User: The target is a DUF3783 domain-containing protein from Butyricicoccus.

Target sequence: MQVFLFHVPLKTEKQVAQLLRPYGISVRTISREQYTVPLGVLLGLRKAGRMLPSLGLEFAEPMLLMHGLPDDMVDAVLAQLKAAKISIDLKAITTPTNLEWNAMQMYAELRREREKFFANRK

Starting minibinder: SEYYELLLSIVELFEAIEAKEMGKTEKERENFKEFLKKNREAFLKFAEKVARIFEEGGYTLEELREYMKQLIAVIAYDRPNFAKQLQ

Predicted complex (target, then binder):
Amino acid sequence: MQVFLFHVPLKTEKQVAQLLRPYGISVRTISREQYTVPLGVLLGLRKAGRMLPSLGLEFAEPMLLMHGLPDDMVDAVLAQLKAAKISIDLKAITTPTNLEWNAMQMYAELRREREKFFANRK
Amino acid sequence: SEYYELLLSIVELFEAIEAKEMGKTEKERENFKEFLKKNREAFLKFAEKVARIFEEGGYTLEELREYMKQLIAVIAYDRPNFAKQLQ
């Protein structure tokens, strides 16, 4: 059970790690230099290949990814973040499809989904 | 020169990806074109940096195209942040 954080201050990373440790959930911040590394490679699920260079560009807002969490653990993460008033709007669970993506692709997809969701509400 | 040709290829690739793959509406494509016009000097400096990195690393044109496609997808939602980071 793992949680990845993107564009999150070190203080916030430590806070999340402390909140989730009792559940056996590891927490790691992925630096912007690794945003071109496939998520499955970052998780140790597949072998690293030739990767696109990182230019060190940062996202406009934080992102959180959950891997290998049962539904009750996903609920626990969401409840802990809410209780601690940690605001990370872009959240996803890893899937076989998105494990092939890197953080840039994941971020763009979450942003696209959020924009589509709000456009449909009007 | 080789560097100049690579820089031109990056600019052309960025424009081609913007025209074909970014956004589904004409309005979204036009908005992105306006963003690029307003930030032209900063974009050219960024393109020179990209060209240098890809040339020095021995990356292929296909790898450059894939990177630019992914970058444009992020920038489409982060335009003010991207412009700020170019400064």
């Amino acid at each position: 059970m793992q949680v990845f954080l993107f564009h999150v201050p070190l203080k916030t990373e430590k806070q999340v790690a402390q909140l989730l440790r009792p559940y056996g959930i590891s927490v790691r911040t992925i630096s912007r230099e690794q945003y071109t590394v496939p998520l499955g490679v970052l998780l140790g699920l597949r072998k690293a290949g030739r990767m696109l260079p990182s230019l060190g560009l940062e996202f406009a807002e934080p992102m959180l990814l959950m891997h290998g969490l049962p539904d009750d653990m996903v609920d626990a993460v969401l409840a802990q973040l809410k209780a601690a008033k940690i605001s990370i709007d872009l959240k996803a669970i890893t899937t076989p499809t998105n494990l092939e993506w890197n953080a840039m692709q994941m971020y763009a997809e979450l942003r696209r989904e959020r924009e589509k969701f709000f456009a449909n509400r009007k | 020169s080789e560097y100049y040709e690579l820089l031109l290829s990056i600019v052309e690739l960025f424009e081609a990806i913007e025209a074909k793959e970014m956004g589904k509406t004409e309005k979204e494509r036009e908005n992105f074109k306006e963003f690029l016009k307003k930030n032209r000097e900063a974009f050219l400096k960024f393109a020179e940096k990209v060209a240098r990195i890809f040339e020095e690393g021995g990356y292929t044109l296909e790898e450059l195209r894939e990177y630019m496609k992914q970058l444009i997808a992020v920038i489409a939602y982060d335009r003010p942040n991207f412009a700020k980071q170019l400064q």

Advisor: All structures and binding outcomes here are predictions from modelled complexes, not measurements.

User: Round one changes binder tyrosine 77 to aspartate and glutamine 85 to threonine. The tyrosine lies against target Arg111, Arg112 and Glu115, the glutamine against Leu57 and Glu58. What happens to the interaction?

Advisor: It is predicted to loosen greatly, so the starting design remains the reference. No reliable pose emerges, leaving no contacts to interpret.

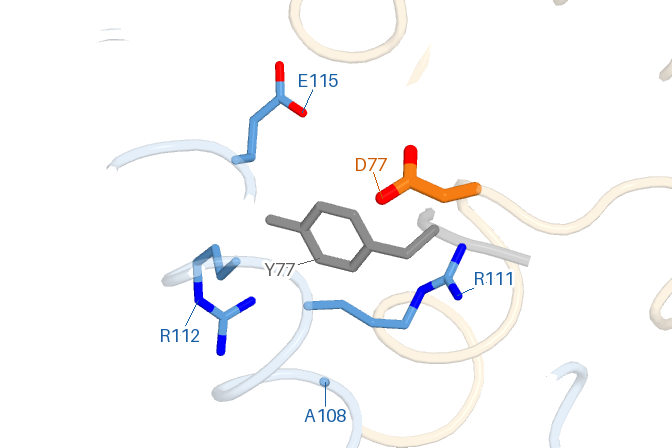
Tyrosine 77 to aspartate, with the old side chain gray, the new one orange, and target Arg111, Arg112 and Glu115 blue. Here and below, any dashes link polar atoms that lie close in one sampled model; a bond that most other predictions lack is treated as absent in the text.

User: Next come glutamate 66 to tyrosine and tyrosine 77 to phenylalanine, in helix 4. The glutamate grazes target Leu52 and Gln105; the tyrosine meets Arg111, Arg112 and Glu115. Is this an improvement?

Advisor: No, a predicted step backward. Binder Tyr66 meets target Leu52 and hydrogen-bonds to Gln105, while the phenylalanine keeps its predecessor's contacts. Those charged neighbors may prefer a hydroxyl, but neither substitution is isolated.

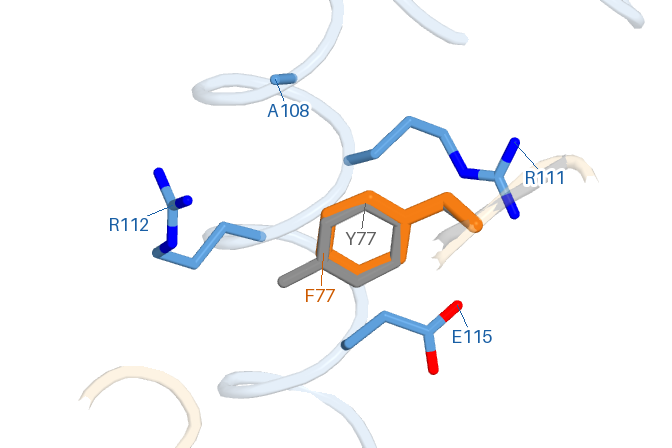
Tyrosine 77 to phenylalanine beside target Arg111, Arg112 and Glu115.

User: Do asparagine 81 to lysine and glutamine 85 to leucine weaken or strengthen the grip? Both originals, in helix 5, hydrogen-bond to target Glu58's backbone.

Advisor: They weaken the modelled grip. The lysine rests on target Phe59 and Ala60 and the leucine on Leu57, but both hydrogen bonds vanish, suggesting this exposed backbone prefers amide partners.

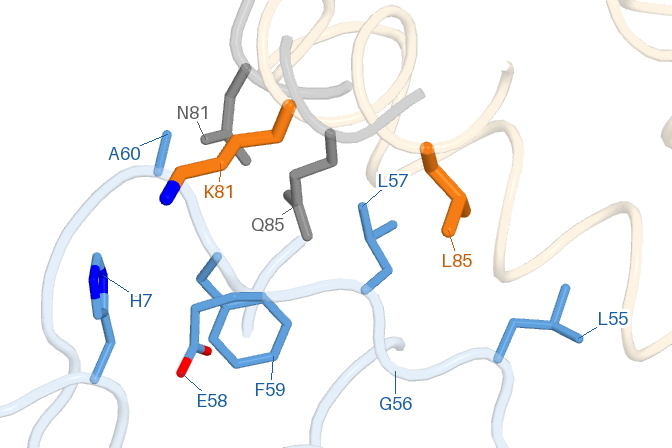
Asparagine 81 to lysine and glutamine 85 to leucine along target Leu57 through Ala60.

User: What do alanine 73 to tyrosine and aspartate 78 to tyrosine do to affinity? The alanine brushes target Ala108. The aspartate, in a loop, salt-bridges to target Arg111 and hydrogen-bonds to Tyr107 and Ala60's backbone.

Advisor: They lower predicted affinity sharply. The binder's placement becomes uncertain; losing that polar network or crowding in two rings could be responsible.

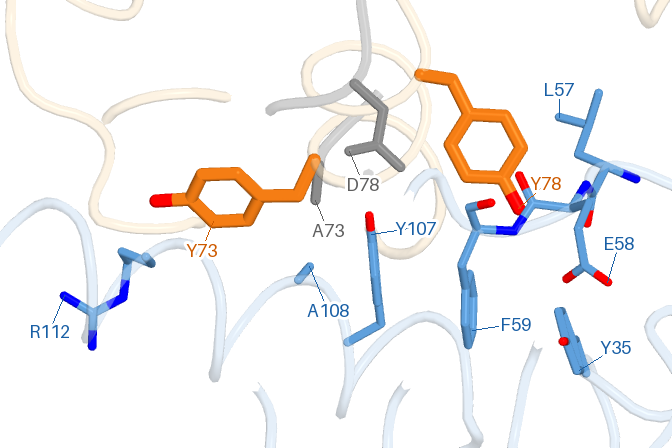
Alanine 73 to tyrosine and aspartate 78 to tyrosine near target Phe59, Tyr107 and Ala108.

User: Are leucine 7 to valine, in helix 1, and lysine 24 to leucine, in a loop, gain-of-affinity substitutions? Neither original steadily touches the target.

Advisor: Yes, predicted affinity improves greatly, and this becomes the reference. Neither new residue steadily touches the target either, but binder Thr25 now leans on target Arg112, and binder Glu28 salt-bridges to it. The loop may settle differently, though neither substitution can be credited alone.

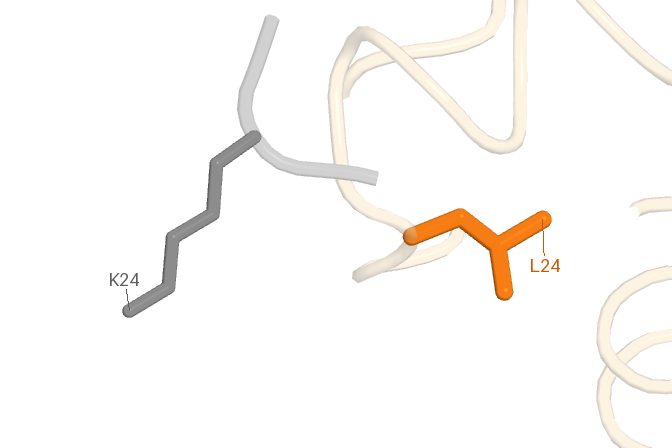
Lysine 24 to leucine, with the old binder overlaid on the new pose and no target residue nearby.

User: Do tyrosine 3 to histidine, in helix 1, and isoleucine 17 to alanine, in a loop, make a better binder? Both originals lack steady target contacts.

Advisor: Yes, a better one in the prediction, and both carry forward into the reference. The positions stay off the interface, so contacts do not explain the gain.

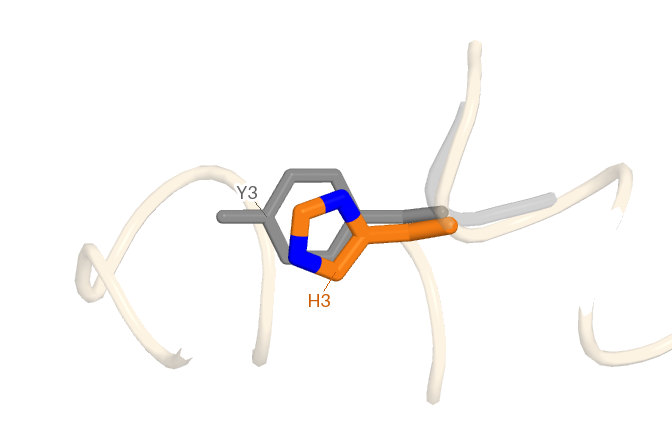
Tyrosine 3 to histidine, with no target residue close enough to draw.

User: This round changes lysine 27 to arginine and phenylalanine 82 to threonine. The lysine skims target Glu115, and the phenylalanine rests on Leu57. What happens to the interaction?

Advisor: The modelled interaction loosens. Binder Arg27 gains a salt bridge to target Glu115, but the threonine has no lasting target contact. Lost hydrophobic packing probably outweighs the new charge pair.

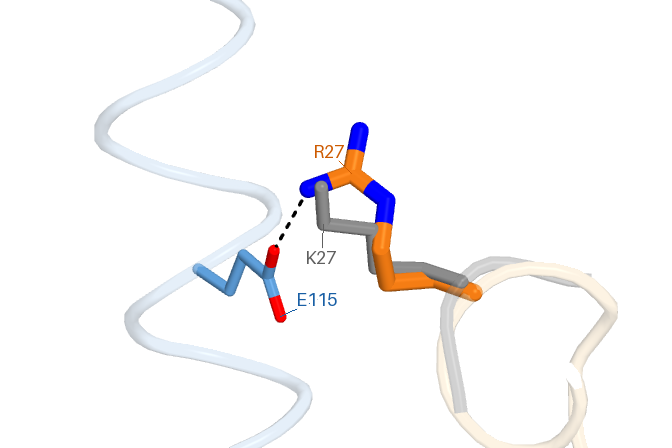
Lysine 27 to arginine beside target Glu115.

User: Do glutamine 70 to tyrosine and glutamine 85 to aspartate improve on the reference? The first glutamine hydrogen-bonds to target Asn102, the second to Glu58's backbone.

Advisor: No, a large predicted step backward. The tyrosine contacts target Leu52, Met104 and Gln105, but both hydrogen bonds go, as does binder Asn81's. Aspartate may also be repelled by target Glu58.

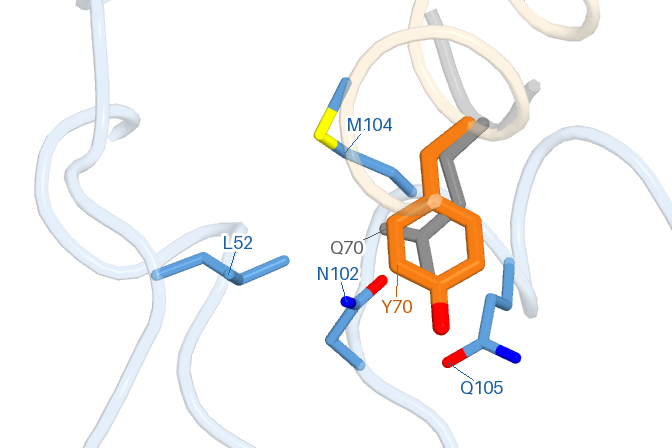
Glutamine 70 to tyrosine among target Leu52, Asn102, Met104 and Gln105.

User: Do valine 74 to tryptophan and aspartate 78 to valine weaken or strengthen the grip? The original valine sits against target Phe59, Met104 and Tyr107; the aspartate links Ala60, Tyr107 and Arg111.

Advisor: They weaken the predicted grip severely. Tryptophan additionally reaches target Leu57 and Glu58, but binder Val78 cannot reproduce aspartate's polar bonds. Binder Tyr67 also loses contacts, perhaps displaced by the added bulk.

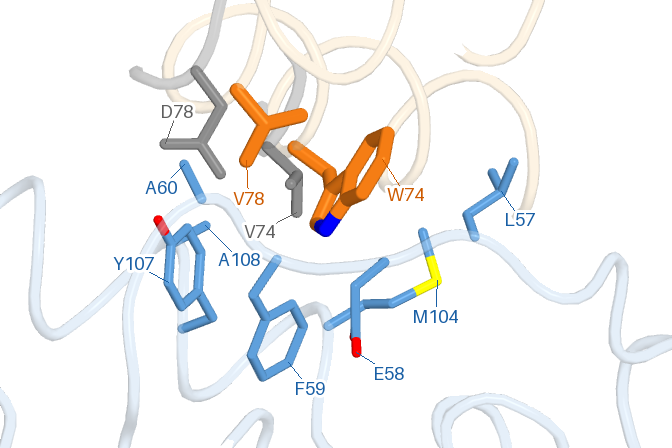
Valine 74 to tryptophan and aspartate 78 to valine near target Phe59, Ala60, Met104 and Tyr107.

User: What do phenylalanine 46 to isoleucine and isoleucine 53 to valine, in helix 3, do to affinity? The phenylalanine covers target Leu55 and Leu57; the original isoleucine touches Pro53.

Advisor: They lower computed affinity. The valine keeps target Pro53, but binder Ile46 misses target Leu57. Spanning both leucines seems to take a larger side chain.

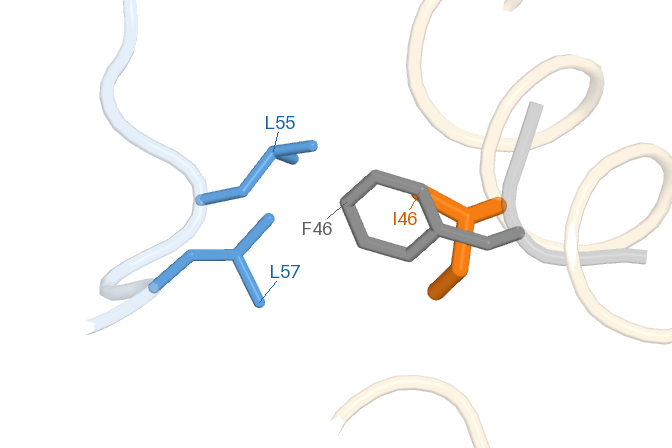
Phenylalanine 46 to isoleucine beside target Leu55 and Leu57.

User: Do glutamate 63 to glutamine and glutamate 66 to tyrosine gain affinity? The first glutamate salt-bridges to target Arg50 and touches Leu52; the second grazes Leu52 and Gln105.

Advisor: No, predicted affinity is about unchanged, and the reference stays. The glutamine keeps only target Leu52, while the tyrosine meets Leu52 and hydrogen-bonds to Gln105, possibly offsetting the lost salt bridge.

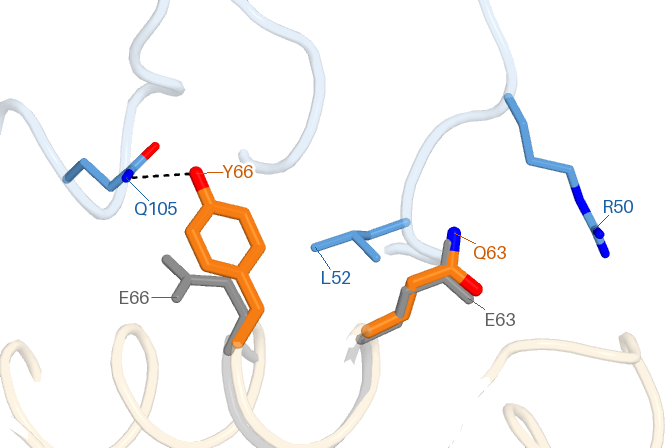
Glutamate 63 to glutamine and glutamate 66 to tyrosine near target Arg50, Leu52 and Gln105.

User: Do glutamate 63 to tyrosine and glutamine 85 to aspartate make a better binder? The originals bond to target Arg50 and Glu58's backbone, respectively.

Advisor: No, it is predicted to be worse. The tyrosine lies against target Arg50 and Leu52 without a salt bridge. With aspartate at 85, both hydrogen bonds to target Glu58 again disappear, a likely contributor.

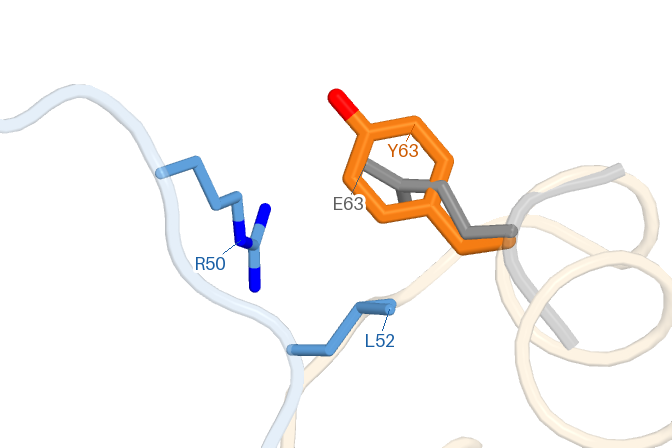
Glutamate 63 to tyrosine beside target Arg50 and Leu52.

User: Now take phenylalanine 46 to leucine and glutamate 63 to lysine. The phenylalanine spans target Leu55 and Leu57, and the glutamate pairs with Arg50. What happens to the interaction?

Advisor: It is expected to loosen. The leucine reaches only target Leu55, as isoleucine does, and the lysine makes no steady contact, plausibly because target Arg50 repels it.

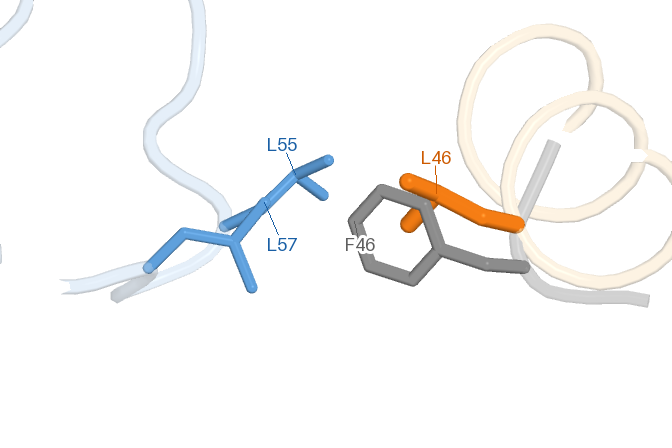
Phenylalanine 46 to leucine beside target Leu55 and Leu57.

User: Are glutamine 70 to tyrosine and phenylalanine 82 to tyrosine an improvement? The glutamine bonds to target Asn102, and the phenylalanine covers Leu57.

Advisor: No, a step backward in the model. The tyrosines hydrogen-bond to target Gln105 and Glu58's backbone, respectively, but the Asn102 bond goes, as does binder Asp78's bond to target Ala60. The new contacts may pull existing ones out of alignment.

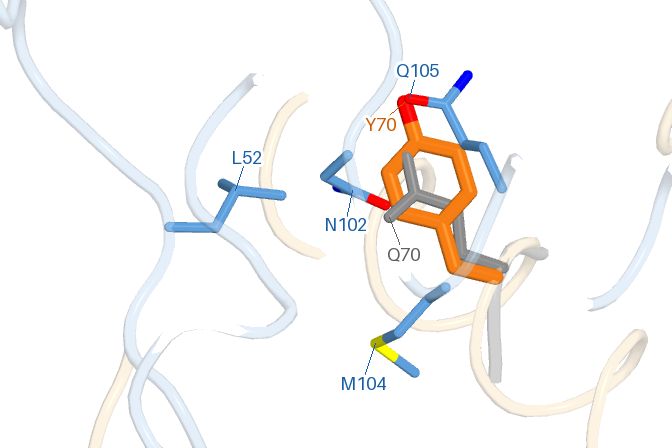
Glutamine 70 to tyrosine near target Leu52, Asn102, Met104 and Gln105.

User: Do glutamine 70 to asparagine and tyrosine 77 to aspartate weaken or strengthen the grip? The glutamine reaches target Asn102; the tyrosine lies across Arg111, Arg112 and Glu115.

Advisor: They greatly weaken the computed grip. Asparagine keeps target Met104 and Gln105 but misses Asn102, and aspartate retains only Arg111. A negative charge apparently cannot replace the ring's broad surface, even beside arginines.

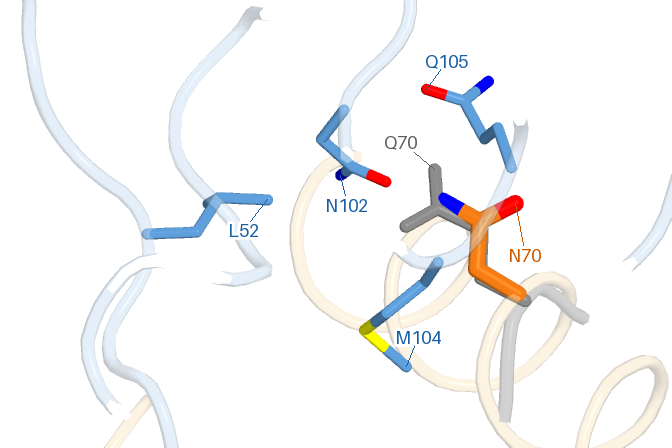
Glutamine 70 to asparagine near target Asn102, Met104 and Gln105.

User: What do tyrosine 67 to asparagine and phenylalanine 82 to lysine do to affinity? The tyrosine nestles among target Thr36, Leu55 and Met104; the phenylalanine touches Leu57.

Advisor: Predicted affinity falls steeply. Asparagine instead touches target Leu52 and hydrogen-bonds to Pro53's backbone, while lysine finds no steady partner. Binder Thr25 and Glu28 also release target Arg112. Removing both rings probably sacrifices too much hydrophobic packing.

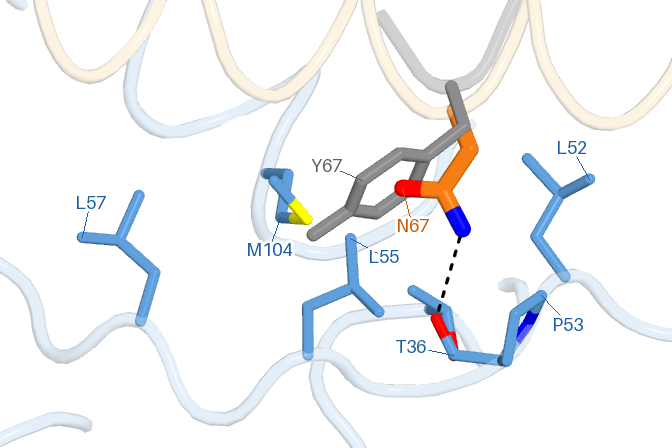
Tyrosine 67 to asparagine among target Thr36, Leu52, Pro53, Leu55 and Met104.

User: Are glutamine 70 to threonine and asparagine 81 to alanine gain-of-affinity substitutions? The originals hydrogen-bond to target Asn102 and Glu58's backbone, respectively.

Advisor: No, they reduce modelled affinity. Threonine still touches target Met104 and Gln105, and alanine Ala60, but both hydrogen bonds are missing, which likely explains the loss.

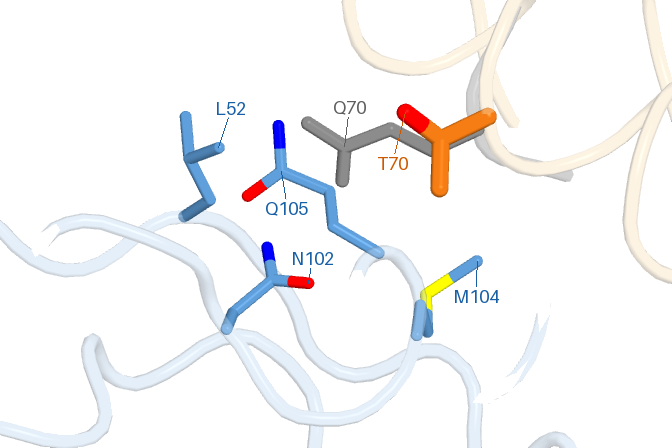
Glutamine 70 to threonine near target Asn102, Met104 and Gln105.

User: Do tyrosine 77 to phenylalanine and asparagine 81 to aspartate make a better binder? The tyrosine meets target Arg111, Arg112 and Glu115; the asparagine bonds to Glu58's backbone.

Advisor: No, a worse one by prediction. Phenylalanine preserves the contacts, while aspartate keeps target Ala60 but loses the backbone bond, perhaps because it lacks an amide donor. The missing hydroxyl could also matter.

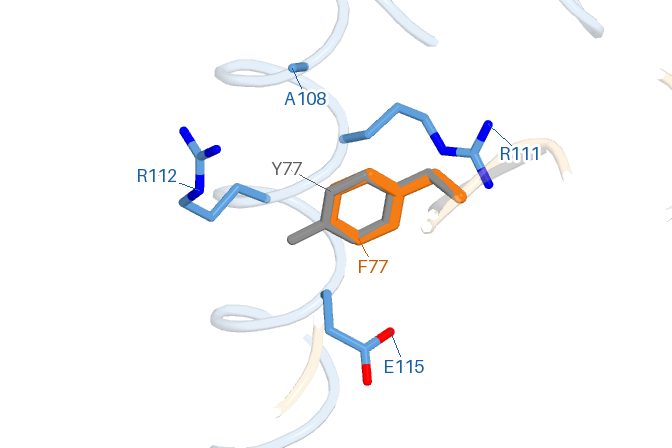
Tyrosine 77 to phenylalanine near target Ala108, Arg111, Arg112 and Glu115.

User: Which design is best overall?

Advisor: The reference from round six, predicted to bind far better than the start. It carries tyrosine 3 to histidine, leucine 7 to valine, isoleucine 17 to alanine and lysine 24 to leucine.

Final sequence: SEHYELVLSIVELFEAAEAKEMGLTEKERENFKEFLKKNREAFLKFAEKVARIFEEGGYTLEELREYMKQLIAVIAYDRPNFAKQLQ

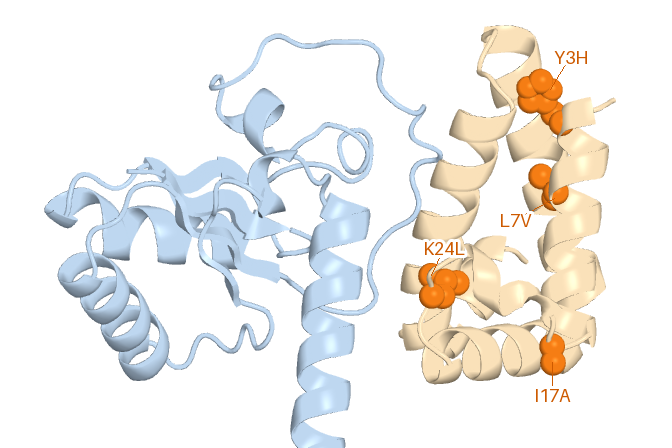
The final complex, with the target pale blue, the binder pale orange and the substituted side chains as orange spheres.

User: What does this target want from a binder?

Advisor: Substitutions come in pairs here, so individual preferences are inferences. The predictions favor aromatic binder residues Phe46, Tyr67 and Phe82 over target Leu55, Leu57 and Met104, compact binder Val74 against target Phe59 and Tyr107, and binder Tyr77 across target Arg111 and Arg112.

They also favor well-matched polar groups: binder Asp78 for target Ala60, Tyr107 and Arg111, binder Gln70 for target Asn102, and amides at 81 and 85 for target Glu58's backbone. Binder Glu28 and Glu63 complement target Arg112 and Arg50, though glutamine at 63 is tolerated alongside tyrosine at 66.

They disfavor shrinking the rings, adding bulk around 73, 74 and 78, replacing the amides, and placing like charges together. The predicted gains come from changing positions outside the interface while keeping its side chains intact.